The target is a NUDIX hydrolase from an unclassified Nocardiopsis.

Target sequence: MSDPVIDLCVVLFREDGWVLLGERQNTGFQDGRYAIPGGGLEPGESVAQGAARELYEEVGVTVDPDTLHCAHVTHHRAPNGRTRIGFFFTAPEWEGTPVNREPHLCARLAWKDPDDLPENTIPFAADVIARIRAGERFSAHGWD

Starting minibinder sequence: MTEEERRREQARLAIQDLAVVMGKYPDDRDLRRMAFDIFVELAKIAEGVTSESEAERLAEELARRQ

Backbone model:
Amino acid sequence: MSDPVIDLCVVLFREDGWVLLGERQNTGFQDGRYAIPGGGLEPGESVAQGAARELYEEVGVTVDPDTLHCAHVTHHRAPNGRTRIGFFFTAPEWEGTPVNREPHLCARLAWKDPDDLPENTIPFAADVIARIRAGERFSAHGWD
Amino acid sequence: MTEEERRREQARLAIQDLAVVMGKYPDDRDLRRMAFDIFVELAKIAEGVTSESEAERLAEELARRQ
């Protein structure tokens, strides 16, 4: 039994309530679909620090990790059988304007209306966004 | 298995995996605070606890194990 994989994501909500998504490309997984920015935890950092780091690396905006709020945690059984724990943060403020810093792995960044997400939004991501907006703190995905 | 039994079993699995994560990163204060909040929610489901104070007490027990 392997340890759960830790995913760190930041759900940026613009003042009008729109959410920032990135269209995956060349990753080998869910390519062509919109996802929430995020990545894995690295040695020597806290989950909040890792979320902030991934946000900067992918999107180019800066947040103070101490201001991040962990709005939602997921317990996910991926199709390949791997177990994942996802930490989804929100940020009350950030510095900078989003820019696609990983164009070989992300086709574009876009603000999307969470009440009318594109059909090519990853279902898991759409569900998490909806639960965050409803105030739910935890959800399970991919379990029977 | 009933829907409620499935929910409780799922909550127990989530508690186990979250505890593993907490144990790997014992110095992460934010992780411990977040895990406590989630343990409270999961304890209500897994043990059928309706009392907030009982759920908090169980969550404290789970956090101490980390």
């Amino acid at each position: 039994m392997s340890d759960p994989v830790i995913d760190l994501c930041v759900v940026l909500f613009r003042e009008d309530g729109w959410v920032l998504l990135g269209e995956r490309q060349n990753t080998g997984f869910q390519d062509g679909r919109y996802a929430i920015p995020g990545g894995g935890l690295e040695p020597g950092e806290s989950v909040a620090q890792g979320a902030a780091r991934e946000l900067y690396e992918e999107v180019g905006v800066t947040v103070d990790p101490d201001t991040l709020h962990c709005a939602h945690v997921t317990h996910h059984r991926a199709p390949n059988g791997r177990t994942r724990i996802g930490f989804f943060f929100t940020a009350p403020e950030w510095e900078g304007t989003p820019v696609n810093r990983e164009p070989h792995l992300c086709a574009r960044l876009a603000w999307k209306d969470p009440d009318d997400l594109p059909e090519n939004t990853i279902p898991f991501a759409a569900d998490v966004i909806a639960r965050i907006r409803a105030g739910e703190r935890f959800s399970a995905h991919g379990w029977d | 298995m009933t829907e409620e039994e499935r929910r409780r079993e799922q909550a127990r699995l989530a508690i186990q995996d979250l505890a593993v994560v907490m144990g790997k990163y014992p110095d992460d204060r934010d992780l411990r605070r977040m895990a406590f909040d989630i343990f409270v929610e999961l304890a209500k489901i897994a043990e059928g606890v309706t009392s907030e104070s009982e759920a908090e007490r169980l969550a404290e027990e789970l956090a101490r194990r980390q």

All structures and effects on binding described here are computational predictions, not measurements.

Round 1 tests Q10M/D17E in binder helix 1, and predicted binding worsens. Q10 hydrogen-bonds to target H75 and lies against A140 and W143, whereas M10 keeps only the W143 contact. E17 preserves the aspartate's contacts with target P4, H75 and T83 and adds a hydrogen bond to T83. Neither edit can be blamed individually, and the starting sequence remains the working design.

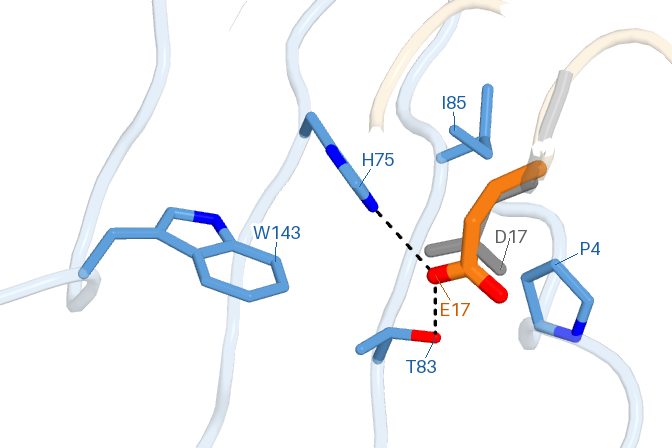
D17E is shown with target P4, H75, T83, I85 and W143, with the old side chain gray, the new one orange and target residues blue. Here and below, any dashes link polar atoms that lie close in one sampled model; the text counts only contacts that most of the models share.

In round 2, the L31G variant is predicted to bind far less well than the working design and is dropped. L31, in helix 2, rests against target V47 and F87, while glycine only grazes V47. Removing the side chain probably leaves this hydrophobic patch uncovered, and glycine may also loosen the helix.

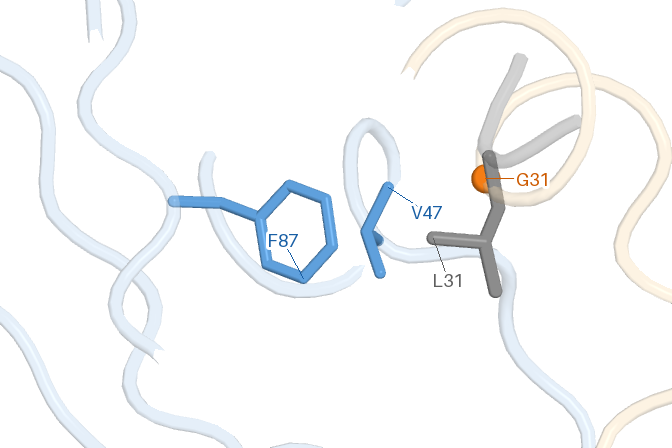
L31G is shown with target V47 and F87.

For D37R in round 3, modelled binding holds steady. The helix 2 aspartate makes only marginal contact with target R137, and arginine puts a like charge nearby. Tolerance of this reversal suggests that the pairing contributes little. D37 stays.

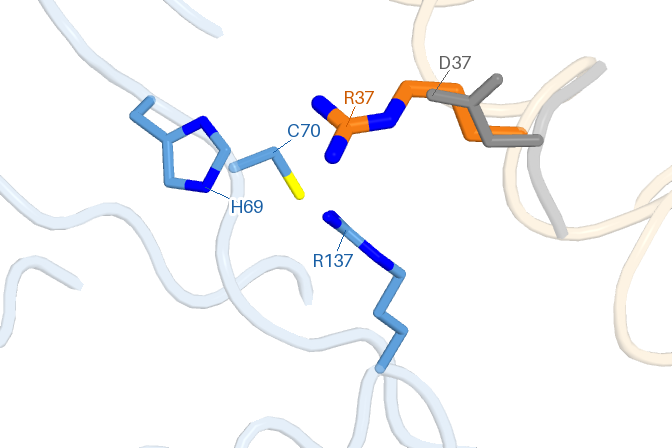
D37R is shown with target H69, C70 and R137.

Relative to the working design, D17T/V21M in round 4 leaves predicted affinity about level and is not adopted. In helix 1, T17 keeps the hydrogen bond to target H75 and the P4 contact, trading T83 for I85. M21 covers target P4, I6 and I85 as valine does and also reaches F87. The pair appears to preserve the polar and hydrophobic roles of these positions.

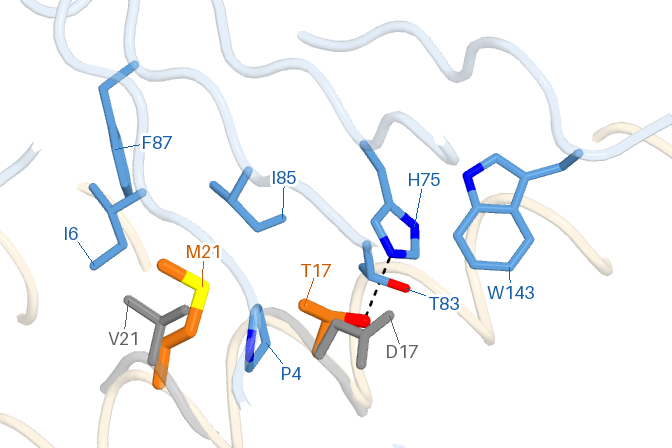
D17T/V21M is shown with target P4, I6, H75, T83, I85 and F87.

In round 5, computed binding with Q10N/D37M holds. The shorter N10 still touches target W143 but loses A140 and the hydrogen bond to H75, while M37 settles against target R137. Either these contacts matter little or the changes offset each other. Neither edit is kept.

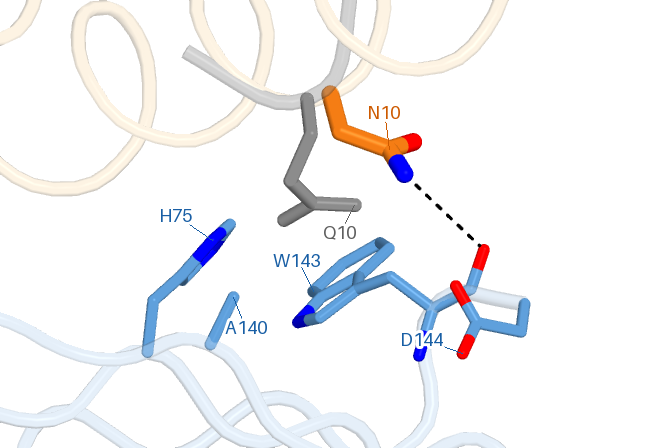
Q10N is shown with target H75, A140, W143 and D144.

The L13I variant of round 6 underperforms the working design in predicted binding and is discarded. Both side chains contact target W143 from helix 1, and binder D17 and L18 even gain interactions, so the contacts do not explain the decline. Isoleucine's branching near the backbone may suit this helical site less well.

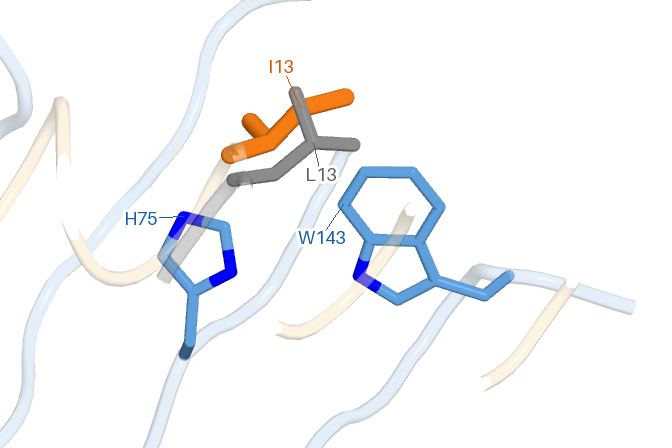
L13I is shown with target H75 and W143.

For D28N in round 7, the prediction is that binding improves. In the loop before helix 2, D28 touches target S46 and hydrogen-bonds to the V47 backbone. N28 bonds instead to the backbone of target E45, while binder D30 gains hydrogen bonds to the backbone of target V47 and A48. Unlike aspartate, asparagine can donate a side-chain hydrogen bond, which plausibly allows this rearrangement. Elsewhere, binder L18 gains contact with target I85, while Q10 and L31 lose target W143 and F87, respectively. D28N enters the working design.

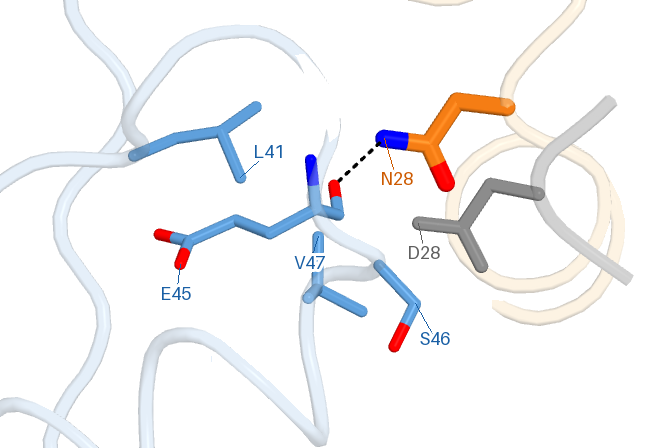
D28N is shown with target L41, E45, S46 and V47.

Against this new baseline, D30E in round 8 sharply lowers predicted affinity and is rejected. D30, early in helix 2, hydrogen-bonds to target S46 and the backbone of V47 and A48. Glutamate keeps all these bonds, so lost contacts are not the explanation. Its extra methylene may make the same arrangement more strained.

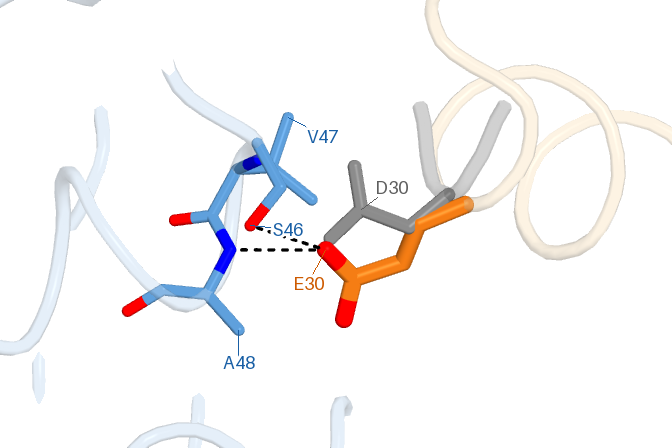
D30E is shown with target S46, V47 and A48.

In round 9, modelled binding with D30A worsens greatly. Alanine still touches target S46 but makes none of the aspartate's hydrogen bonds. Target V47 and A48 begin a helix, where exposed backbone NH groups favor a carboxylate partner. Together with round 8, this suggests that both the chemistry and the length of D30 matter, and it is retained.

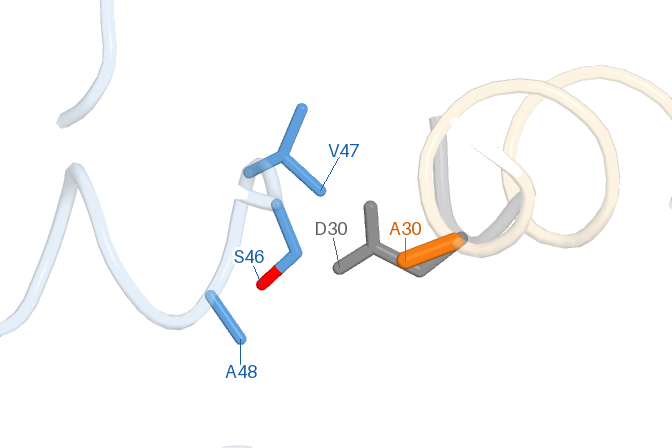
D30A is shown with target S46, V47 and A48.

The E41D variant in round 10 falls short of the working design in predicted binding. E41, in helix 2, only brushes target R137, whereas aspartate forms a salt bridge with it. Binder I38 meanwhile loses contact with target F138, and the salt bridge may not repay that lost packing. The edit is set aside.

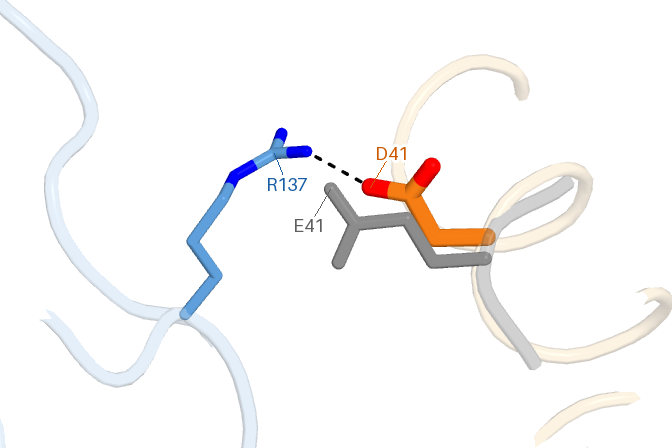
E41D is shown with target R137.

For L18M/E41T in round 11, computed binding holds steady. In helix 1, M18 keeps the leucine's contact with target I85 and adds F87, while T41 only skims target R137 and F138. Losses elsewhere, including the salt bridge from binder K24 to target D3 and the hydrogen bond from binder D30 to target S46, may offset the added packing. The working design is unchanged.

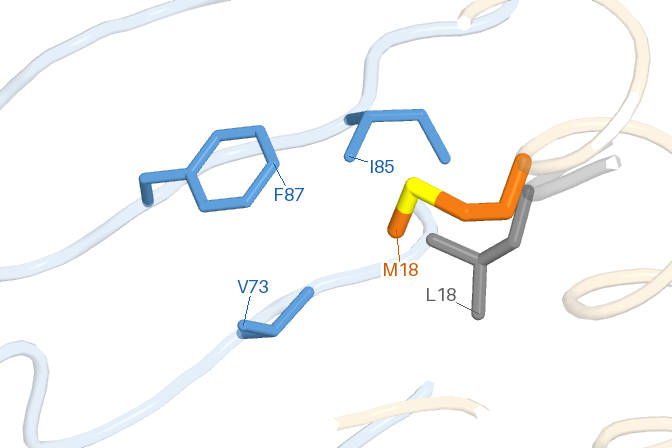
L18M is shown with target V73, I85 and F87.

With the working design as the baseline, M34I/E56R in round 12 raises predicted affinity. In helix 2, I34 keeps the methionine's contacts with target C70, F87 and F89 but gives up V47. Position 56, in helix 3, has no persistent target contact before or after. A less flexible hydrophobic residue may suit this aromatic patch, or R56 may act indirectly, and the round cannot separate the two. Both are carried forward.

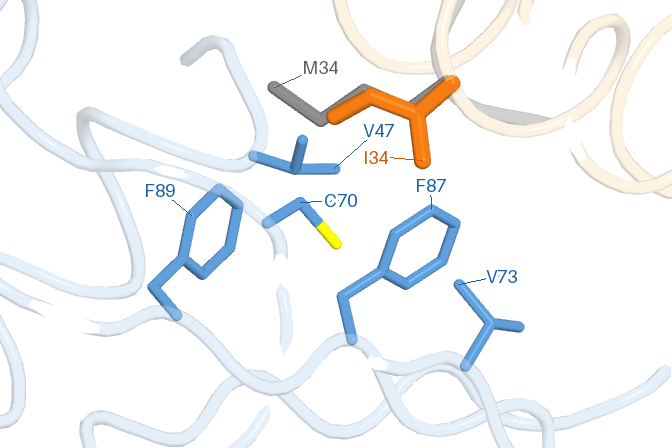
M34I is shown with target V47, C70, V73, F87 and F89.

In round 13, predicted binding with R65Q holds. Neither side chain engages the target consistently from this helix 3 site, which probably explains the tolerance. R65 stays.

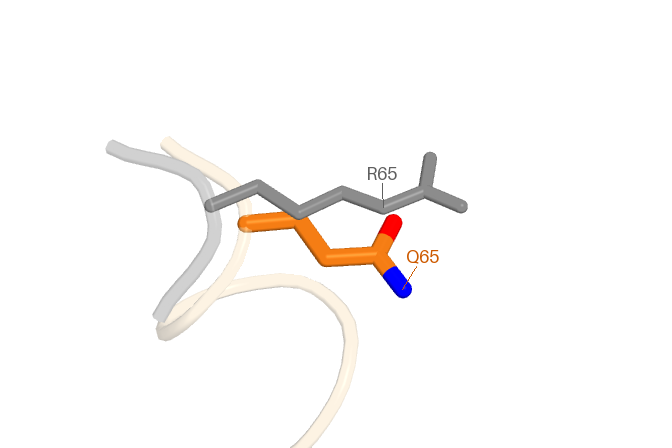
R65Q is shown with no target residue close enough to draw.

The A14M/L18N variant of round 14 is expected to bind far more weakly than the working design and is dropped. A14, in helix 1, sits against target H75 and F138, and methionine extends to A140 as well. The polar N18 gives up the leucine's contact with target I85, and binder D17 loses target P4 and H75, hydrogen bond included. Crowding at position 14, lost hydrophobic packing at 18, or both could be responsible.

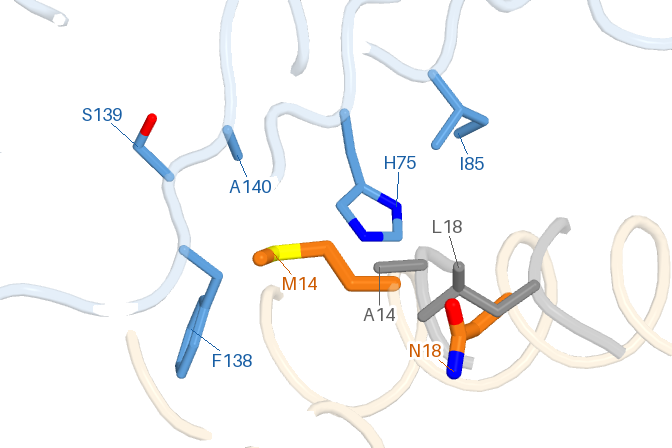
A14M/L18N is shown with target H75, I85, F138, S139 and A140.

For D30Y in round 15, modelled binding deteriorates severely. Tyrosine lies against target S46 and A48 but loses the hydrogen bonds to S46 and the V47 and A48 backbone. Aromatic bulk appears to be no substitute for a short carboxylate here, and D30 remains.

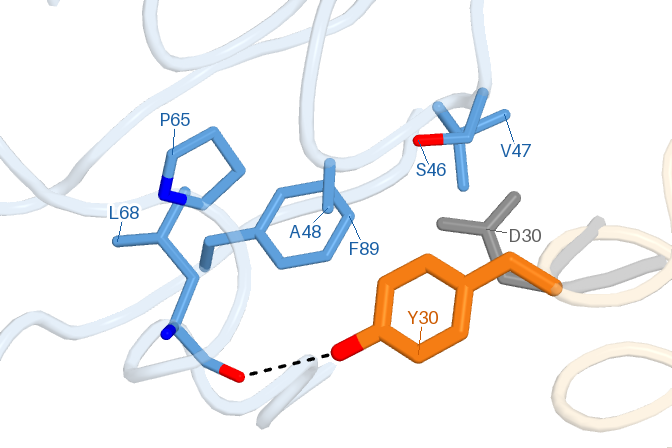
D30Y is shown with target S46, V47, A48, P65, L68 and F89.

Compared with the working design, Q10Y/D17Q in round 17's predecessor is not at issue; round 16 tests Q10V/L13F, which keeps predicted affinity near baseline. Both helix 1 positions contact target W143 before and after, suggesting that its broad ring accepts varied partners. New hydrogen bonds from binder R6 to the target W143 backbone and from binder D17 to target T83 bring no clear net benefit, and the pair is not adopted.

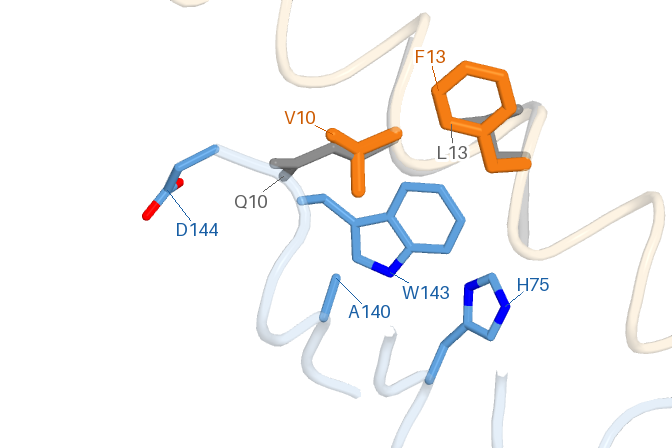
Q10V/L13F is shown with target H75, A140, W143 and D144.

In round 17, predicted binding with Q10Y/D17Q worsens greatly, and the binder sits differently on the target. Y10 leaves target W143 for E136 and hydrogen-bonds to the backbone of R137 and F138. Q17 touches target F138 in place of P4 and H75, losing the H75 hydrogen bond. One or both larger side chains may be incompatible with the original placement. Neither is kept.

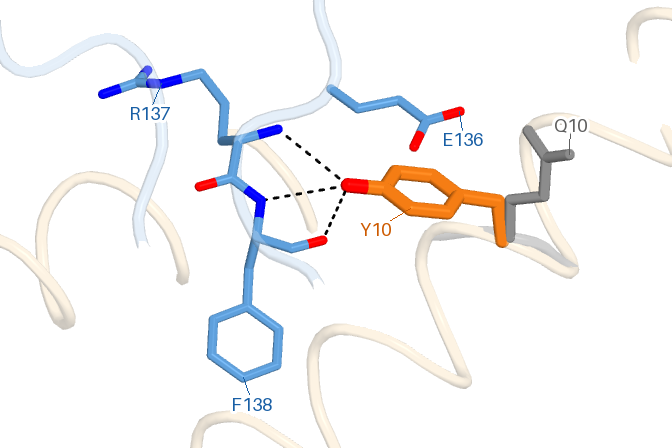
Q10Y is shown with target E136, R137 and F138, with the old binder overlaid on the new pose.

In round 18, the E41L/S53E variant outperforms the working design in predicted binding. Binder E41 has no persistent target contact at this stage, and leucine only grazes target R137. Position 53, in helix 3, makes no stable contact either way, and binder V20 loses target P4. The contacts do not explain the gain or assign it to either edit. Both are adopted.

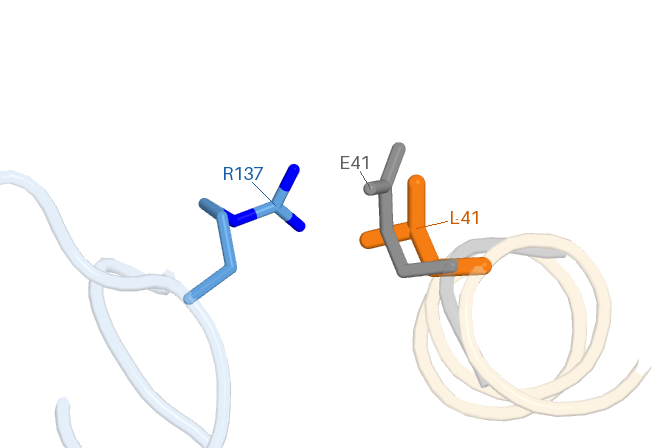
E41L is shown with target R137.

The best design overall carries D28N/M34I/E41L/S53E/E56R. It is predicted to bind far better than the starting design, and its interface is modelled with confidence.

Final minibinder sequence: MTEEERRREQARLAIQDLAVVMGKYPDNRDLRRIAFDIFVLLAKIAEGVTSEEEARRLAEELARRQ

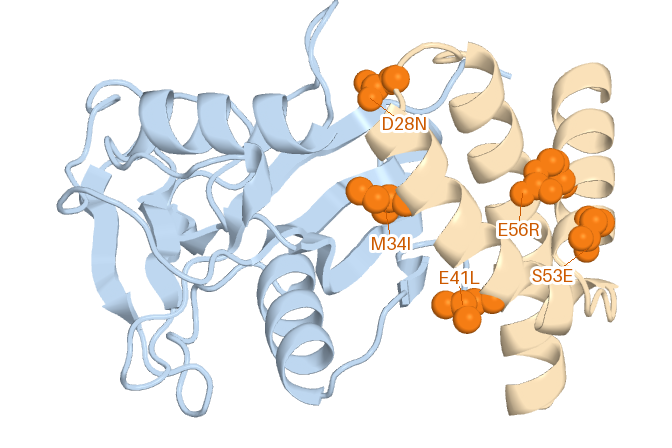
The final complex is shown with the target pale blue, the binder pale orange and side chains that differ from the start as orange spheres.

The predictions favor a hydrophobic binder face with precisely placed polar groups. The clearest preference is for aspartate at position 30, bonding to target S46 and the V47 and A48 backbone, with asparagine at 28 reaching the target E45 backbone. Helix 2 supplies nonpolar side chains: L31 against target V47, I34 against target C70, F87 and F89, and I38 and L42 around target F138. In helix 1, the favored arrangement has leucine at 13 on target W143, a small residue at 14, a short hydrogen-bonding residue at 17 for target H75, and hydrophobic residues at 18 and 21 over target I85, P4 and I6. Binder K24 pairs with target D3, and binder Y25 covers target I6 and L41.

The predictions disfavor glutamate, alanine or tyrosine at 30, glycine at 31, isoleucine at 13 and aspartate at 41, along with the pairs Q10M/D17E, Q10Y/D17Q and A14M/L18N. Positions 37 and 65 tolerate the changes tried, and an added salt bridge or hydrogen bond does not by itself signal better predicted binding.